# Designing a nanobody against a Rickettsia acetyltransferase family protein

The target is an acetyltransferase family protein from Rickettsia, possibly just one domain of it: MQPIFTFRVVNFTEKNLSILIADSIGNPTTEKISQVLESYKNTKLHLIGCFIEENLIGIIGIEVLSIQAIIRHISVLKTFRSQGIGKQLILYIISHFTLKKITAETDDSAVNFYRALGFNCEIFEGKYNQRYNCTLHLQ

The starting binder is a 117-residue nanobody: QVQLAESGGGLVQPGGSLRLSCSASGGSSIFLAMGWYRQAPGKQRELVASISQLGFDRTNYADSVKGRFTISRDNVEKRVYLEMNNLKPEDTAVYYCNAKLGRTSYWGQGTQVTVSS

Backbone model:
Amino acid sequence: MQPIFTFRVVNFTEKNLSILIADSIGNPTTEKISQVLESYKNTKLHLIGCFIEENLIGIIGIEVLSIQAIIRHISVLKTFRSQGIGKQLILYIISHFTLKKITAETDDSAVNFYRALGFNCEIFEGKYNQRYNCTLHLQ
Amino acid sequence: QVQLAESGGGLVQPGGSLRLSCSASGGSSIFLAMGWYRQAPGKQRELVASISQLGFDRTNYADSVKGRFTISRDNVEKRVYLEMNNLKPEDTAVYYCNAKLGRTSYWGQGTQVTVSS
Repeated sequence: MQPIFTFRVVNFTEKNLSILIADSIGNPTTEKISQVLESYKNTKLHLIGCFIEENLIGIIGIEVLSIQAIIRHISVLKTFRSQGIGKQLILYIISHFTLKKITAETDDSAVNFYRALGFNCEIFEGKYNQRYNCTLHLQ
Repeated sequence: QVQLAESGGGLVQPGGSLRLSCSASGGSSIFLAMGWYRQAPGKQRELVASISQLGFDRTNYADSVKGRFTISRDNVEKRVYLEMNNLKPEDTAVYYCNAKLGRTSYWGQGTQVTVSS
């Protein structure tokens, strides 16, 4: 069976959105989730969702600065993980924005996701753990 | 500096089969799409088949090859294949591998396929 996934800008009233935001930030609280959603009212920030039969199952939030995008948030519902949806969200960004590079800052838990997609990830020391600056060049 | 290398072309009788292969080296390992185009003498280059990673390997075929040609890629996403069955003289052309990364398309040098009785 071939699932039908669609991609579009997320309406802030979408079911599952709070769970997906919470999964994409550290130490989530209701206040932090609301702050993240409020930030996406900025015209430089774009929140894109992956849907199956109109149910939101994954998100990617980016900040677009000219020909560069910074991944600010990315998450997939637990039951839909390991099915390539994170990759699909990044492919969607590559297809729909005119970009020369995409960057993300991450940690040990997600760095291999970015490496598998071809990002070059440079380690640096954070206060409490290793962090990574990951870059994907599109030109 | 993505480089594409085609192989598998040749001379075949009508009704025969060929398998084209294309490997990508250099650059990023993520492509939006890979595919095959062909150009016969005196004609414009035309799409034969493509496989898009966006949409979980969604395929697209020219009407003239549907049911006869199959595009696929390997699990490491750096190689694409074109299985060509029931070949006809009108399939004679130079076949080019194409890969799309962001706004940029990359092309191979081409491989000749000749279908002649």

The site centers on a target helix carrying Lys87, Gln88, Leu91, Tyr92, Ile94 and Ser95. Around it lie Phe5, Gly84, Leu117 and the chain's end, Leu136 to Gln139. The binder's three variable loops, CDR1 to CDR3, reach this surface, while its framework Glu77 forms a salt bridge with target Lys87.

Every structure and binding outcome here is computed rather than measured. Numbering runs sequentially along each chain, not by an antibody scheme. Mutations are always in the binder, and each trial builds on, and is compared with, the best design so far.

## Trial 1: S29A + L32H + G55L

In CDR1, Ser29 grazes target Ala116 to Gly118, and Leu32 rests on Leu91, Ile94 and Ser95. In CDR2, Gly55 hydrogen-bonds through its backbone to target Gln88. The variant ranks far worse, with no reliable placement on the target. Polar histidine may suit that largely hydrophobic patch poorly, but the mutations cannot be separated.

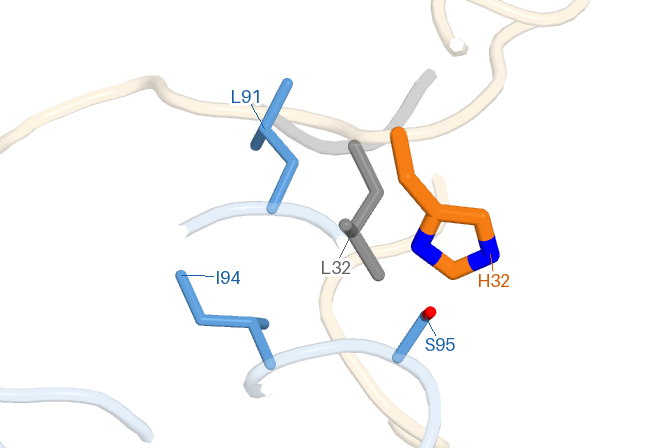
L32H beside target Leu91, Ile94 and Ser95, with the old side chain gray, the new one orange and target residues blue. The close-ups each come from a single predicted structure, whose polar contacts are dashed; the discussion ignores those that don't recur across predictions.

## Trial 2: S29F + Q53L + F56G

Ser29 sits at the site's edge. In CDR2, Gln53 hydrogen-bonds to target Lys87 and Gln88, and Phe56 lies against Phe5, Gly84 and Gln88. The predicted loss is large, and no dependable complex emerges. Added bulk at 29 or the missing ring at 56 could be responsible.

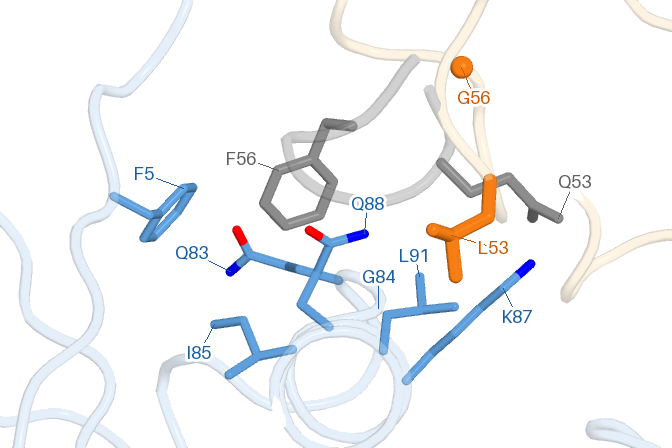
Q53L + F56G, overlaid on the earlier design's pose, near target Phe5, Lys87 and Gln88.

## Trial 3: I30L + G55N + R103H

Ile30 contacts target Leu91 and Leu136, Gly55 bonds to Gln88, and CDR3's Arg103 only brushes Thr98. This combination ranks better and becomes the best design so far.

Leu30 adds contact with target Lys87 and Ile94, while Asn55 keeps the backbone bond. His103 hydrogen-bonds to the backbone of target Ile94, Ser95 and Phe97, where the helix ends. Helix ends expose carbonyl groups, which may explain why histidine fits, though no mutation can be credited alone.

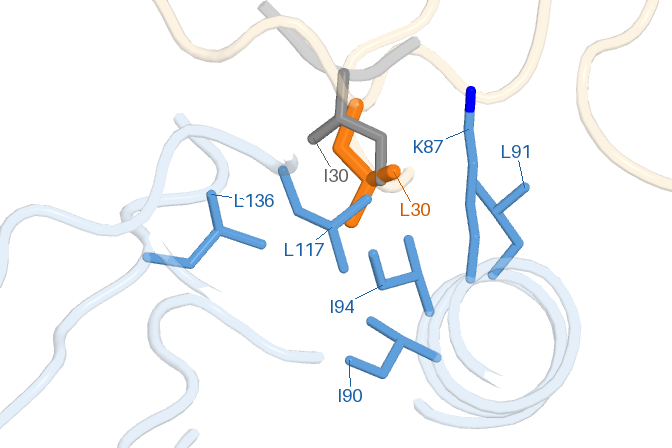
I30L among target Lys87, Leu91, Ile94 and Leu136.

## Trial 4: L54V + L101F + Y106V

Leu54 in CDR2 covers target Leu91 and Tyr92. In CDR3, Leu101 meets target Leu138 and Tyr106 skims Gln139. The result is a predicted loss.

Val54 merely grazes target Gln88, Phe101 shifts to Gln139, and Val106 has no stable partner. Binder Thr104 gains a bond to Gln139, but His103 loses those to Ile94 and Ser95. Valine is probably too short to replace leucine's packing at 54.

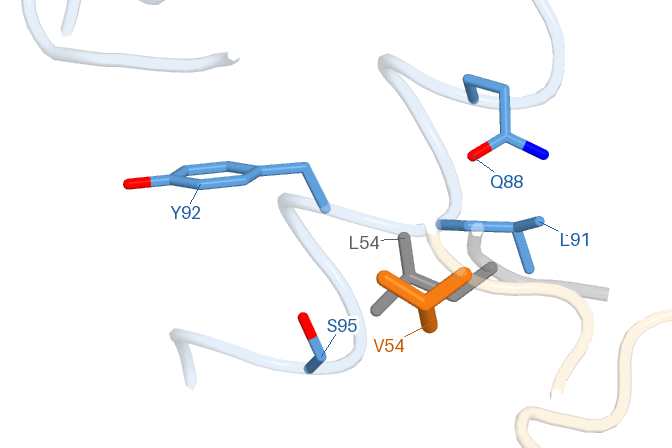
L54V near target Gln88, Leu91 and Tyr92.

## Trial 5: S28I + S29T + L54F

Ser28 and Ser29 lightly touch the region around target Leu117, and Leu54 lies on Leu91 and Tyr92. The ranking is far worse.

Phe54 keeps those partners and adds target Phe7, while Thr29 bonds to the Ala116 backbone. However, Ile28 makes no lasting contact and His103 loses its bond to Ile94. These changes do not readily explain so large a drop.

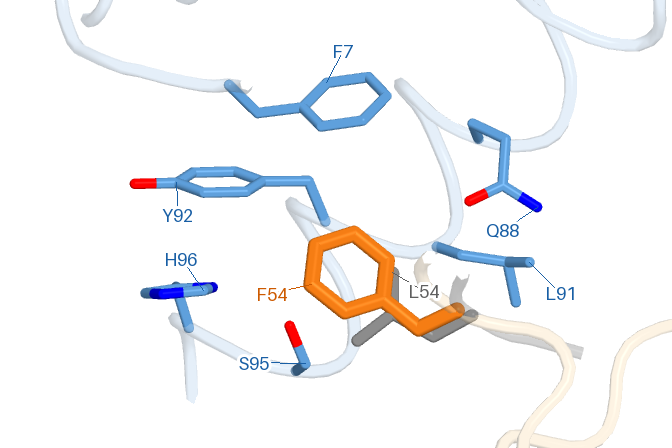
L54F with target Phe7, Leu91 and Tyr92.

## Trial 6: L54Q

Leu54, on target Leu91 and Tyr92, now changes alone. Glutamine ranks worse. It hydrogen-bonds to target Ser95 but gives up leucine's packing, and binder Phe56 loses touch with Gly84. The polar bond apparently cannot repay the lost hydrophobic contact.

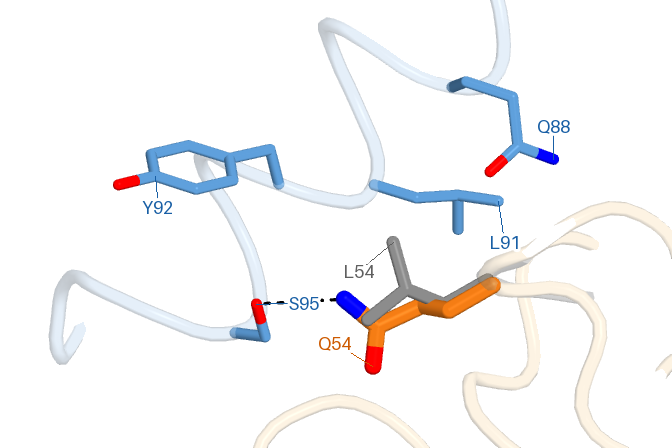
L54Q near target Leu91, Tyr92 and Ser95.

## Trial 7: F56D

Phe56 nestles against target Gln2, Phe5, Gly84 and Gln88. Aspartate brings a large predicted loss and finds no steady partner. Binder Ser28 gains a bond to target Leu117, while His103 loses one to Ser95. A short, charged side chain seems a poor substitute for a broad ring on this uncharged surface.

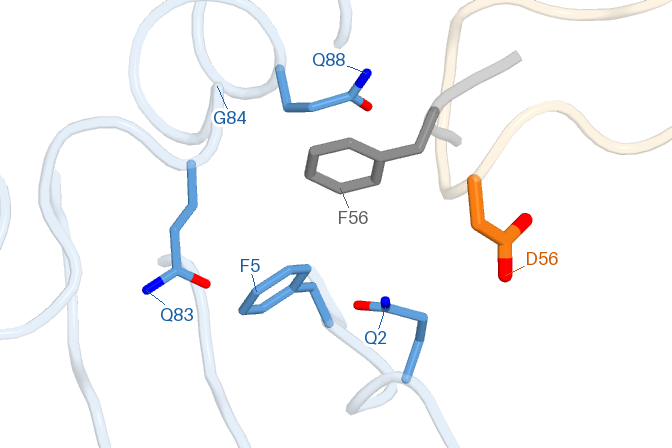
F56D beside target Gln2, Phe5, Gly84 and Gln88.

## Trial 8: S29E + N55D + F56G

Ser29 skims target Leu117 and Gly118, Asn55 bonds to Gln88, and Phe56 occupies the Phe5 patch. Together the mutations rank far worse.

Glu29 forms a salt bridge and backbone bond with target Lys87 and leans on Leu117. Yet positions 55 and 56 disengage, Leu32 leaves Leu91, and His103 loses its bonds to Ile94 and Ser95. Those losses likely outweigh the new charge pair.

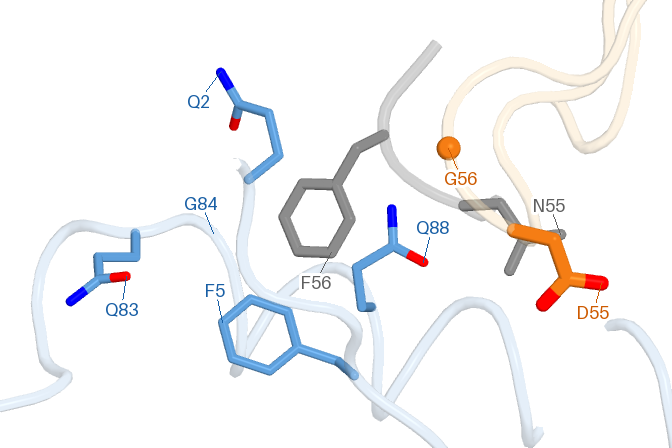
F56G + N55D near target Phe5, Gly84 and Gln88.

## Trial 9: L32F + Q53N + F56P

Leu32 and Gln53 both contact the target helix around Leu91, and Phe56 sits against Phe5. A large predicted loss follows, leaving no trustworthy pose. Proline removes the ring and restricts the backbone, while phenylalanine may crowd position 32; either could contribute.

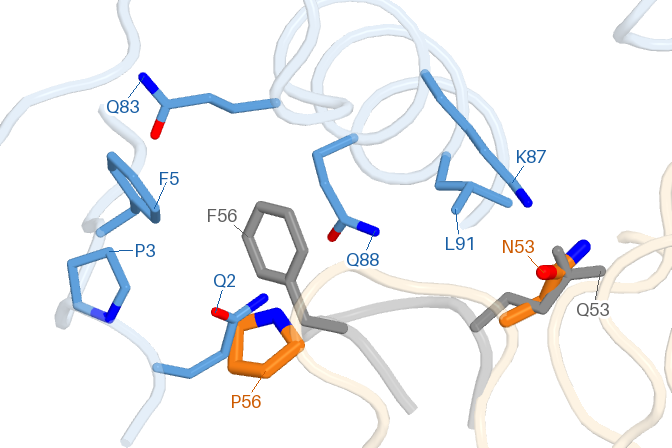
F56P + Q53N, overlaid on the earlier design's pose, near target Phe5, Lys87 and Gln88.

## Trial 10: S29F

Ser29 has only glancing contact with target Leu117 and Gly118. Phenylalanine alone ranks far worse, and the binder cannot be placed with confidence. The ring may not fit, or may reshape CDR1. This mutation could by itself account for trial 2.

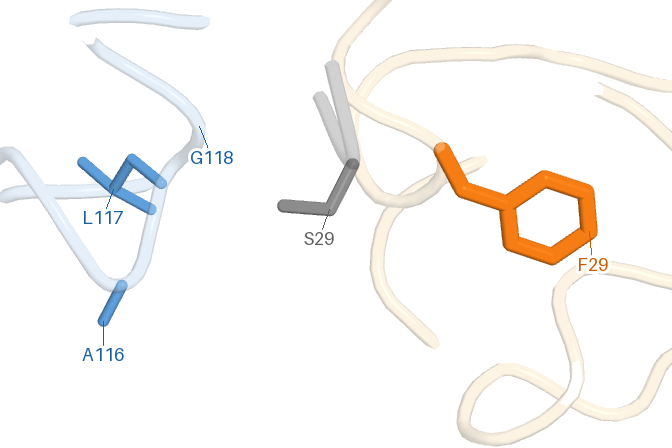
S29F next to target Ala116, Leu117 and Gly118.

## Trial 11: S28N

Ser28 brushes target Leu117 and Leu136. With asparagine the ranking is essentially unchanged, so serine stays. Asn28 just reaches target Gly118 and Leu136, suggesting a peripheral position that accepts either small polar residue.

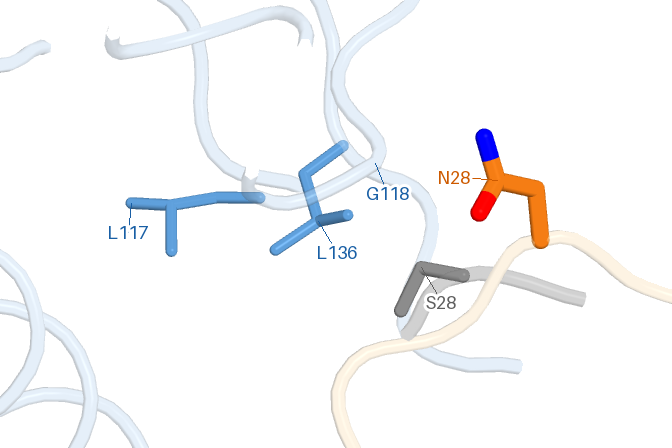
S28N near target Leu117, Gly118 and Leu136.

## Trial 12: Q53S

Gln53 hydrogen-bonds to target Lys87, bonds through its backbone to Gln88, and touches Leu91. Serine gives a predicted gain and is carried forward.

Ser53 drops the Lys87 bond but keeps the other contacts. Binder Arg73, in the framework, also no longer sits close to target Lys87. Relief of repulsion between these positive charges may explain the gain.

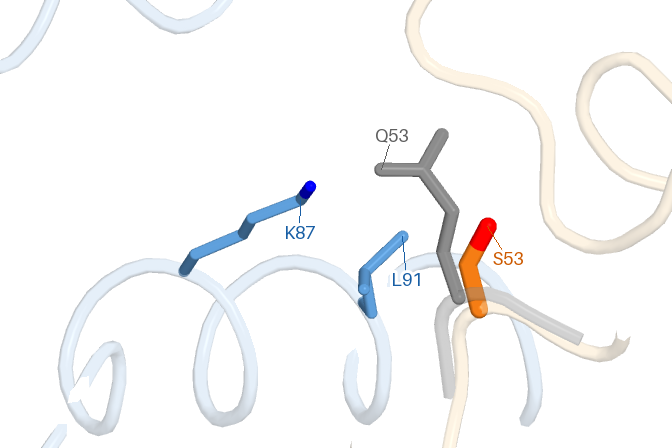
Q53S beside target Lys87 and Leu91.

## Trial 13: F31M + G102F + H103M

Phe31 and Gly102 lightly contact target Leu91 and Ile94, respectively, while His103 bonds to the helix end. The variant ranks far worse and yields no convincing complex. Methionine lacks histidine's hydrogen-bond donor, and a ring at 102 may crowd the loop, though neither effect is isolated.

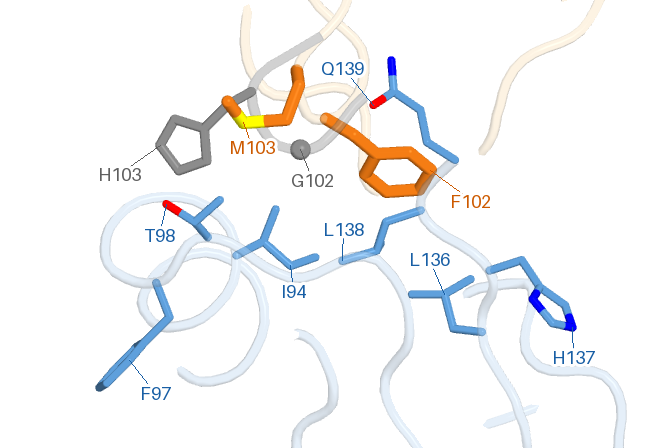
H103M + G102F near target Ile94, Phe97, Thr98 and Leu138.

## Trial 14: L30T

Leu30 now sits among target Leu91, Ile94 and Leu117. The predicted loss with threonine is large. Thr30 bonds to the Leu117 backbone but abandons the packing, and binder Arg73 is again close to target Lys87. This hydrophobic cluster appears to need a larger nonpolar side chain.

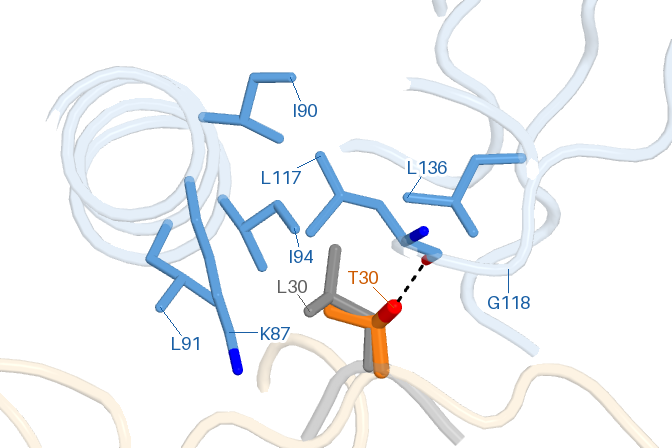
L30T among target Leu91, Ile94 and Leu117.

## Trial 15: L101P + G102S + H103Y

Leu101 rests on target Leu138, Gly102 grazes Ile94, and His103 holds the helix end. The altered CDR3 ranks far worse.

Tyr103 retains the backbone bonds and adds packing on target Phe97 and Thr98. Pro101 and Ser102 both engage Gln139. The contacts offer little explanation, although losing the Leu138 contact or stiffening the loop could matter.

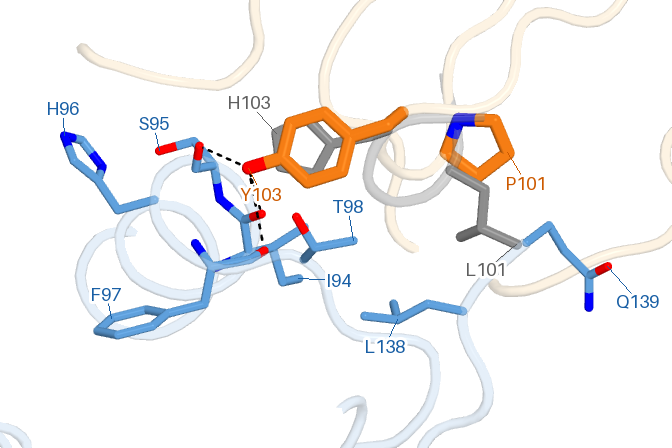
H103Y + L101P along target Ile94 to Thr98, Leu138 and Gln139.

## Trial 16: L54D + F56M + L101E

Leu54 covers target Leu91, Phe56 meets Phe5, Gly84 and Gln88, and Leu101 touches Leu138. The outcome is a large predicted loss with no credible pose. Putting acids against target leucines is a plausible cause, since burying unpaired charge is costly.

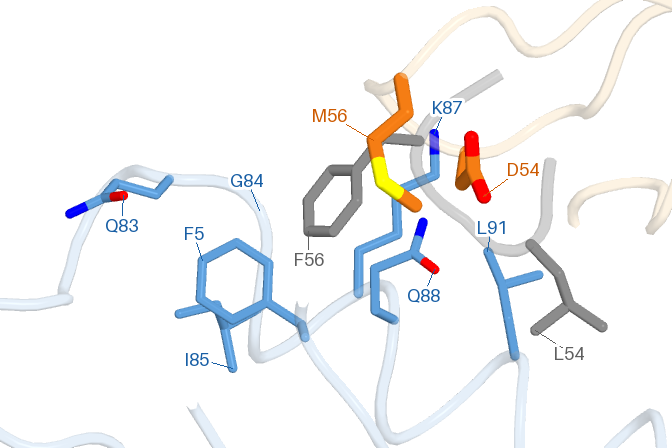
F56M + L54D, overlaid on the earlier design's pose, near target Phe5, Gln88 and Leu91.

## Trial 17: F56M

Here only Phe56 changes, at its site against target Phe5, Gly84 and Gln88. Methionine ranks worse, keeping just the Phe5 contact. The drop is milder than with aspartate in trial 7, suggesting that hydrophobicity helps but a flat ring fills this surface better.

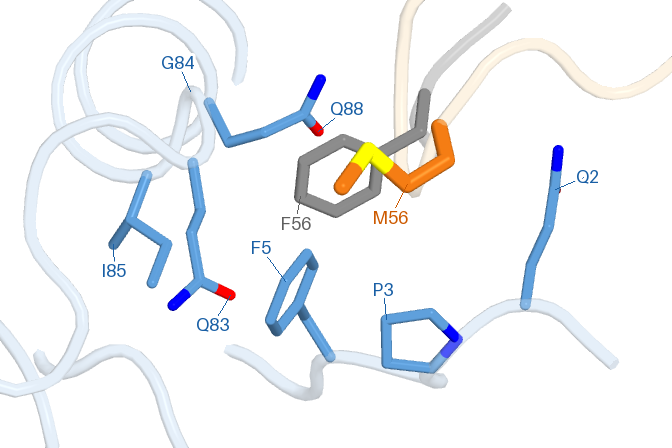
F56M with target Phe5, Gly84 and Gln88.

## Trial 18: N55Y + F56G + Y106Q

Asn55 bonds to target Gln88, Phe56 fills the Phe5 patch, and Tyr106 skims Gln139. This set ranks far worse.

Tyr55 keeps the backbone bond and reaches target Phe7, but Gly56 and Gln106 hold no steady contact. Ser53 leaves target Leu91, Leu101 leaves Leu138, and His103 loses its Ile94 bond. A ring at 55 does not seem to make up for losing the one at 56.

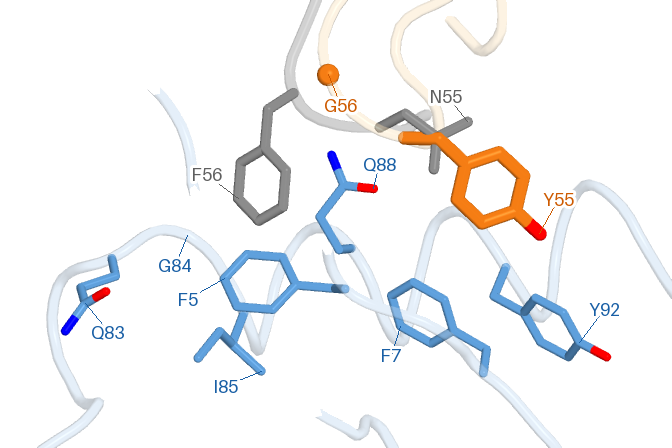
F56G + N55Y near target Phe5, Phe7 and Gln88.

## The resulting design

The best design overall comes from trial 12 and carries I30L + G55N + R103H + Q53S. It ranks far better than the start, with moderate confidence in its predicted interface.

Its sequence is: QVQLAESGGGLVQPGGSLRLSCSASGGSSLFLAMGWYRQAPGKQRELVASISSLNFDRTNYADSVKGRFTISRDNVEKRVYLEMNNLKPEDTAVYYCNAKLGHTSYWGQGTQVTVSS

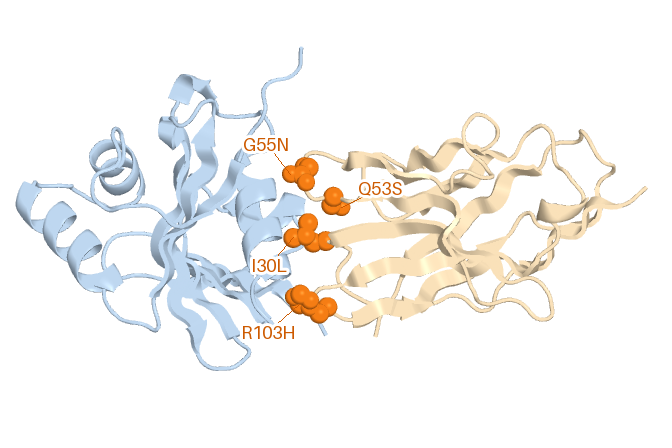
The whole final complex, with the target pale blue, the binder pale orange and side chains that differ from the start as orange spheres.

## What this target wants from a binder

The predictions favor hydrophobic cover around target Leu91, supplied by binder Leu30, Leu32 and Leu54, with Phe56 against target Phe5, Gly84 and Gln88. Single mutations support nonpolar side chains at 30 and 54 and a ring at 56. Leu32, and Leu101 on target Leu138, are tested only in combinations.

Around this core, the favored design has a small serine at 53, backbone bonds from 53 and 55 to target Gln88, and binder Glu77 paired with target Lys87. His103 bonds to the end of the target helix, though its own contribution is never isolated.

The predictions argue against a bulky ring at binder position 29, polar residues at 30 or 54, and losing the ring at 56. They also hint that binder Arg73 is best kept away from target Lys87. At this site, a new hydrogen bond bought with hydrophobic packing is generally predicted to be a poor trade.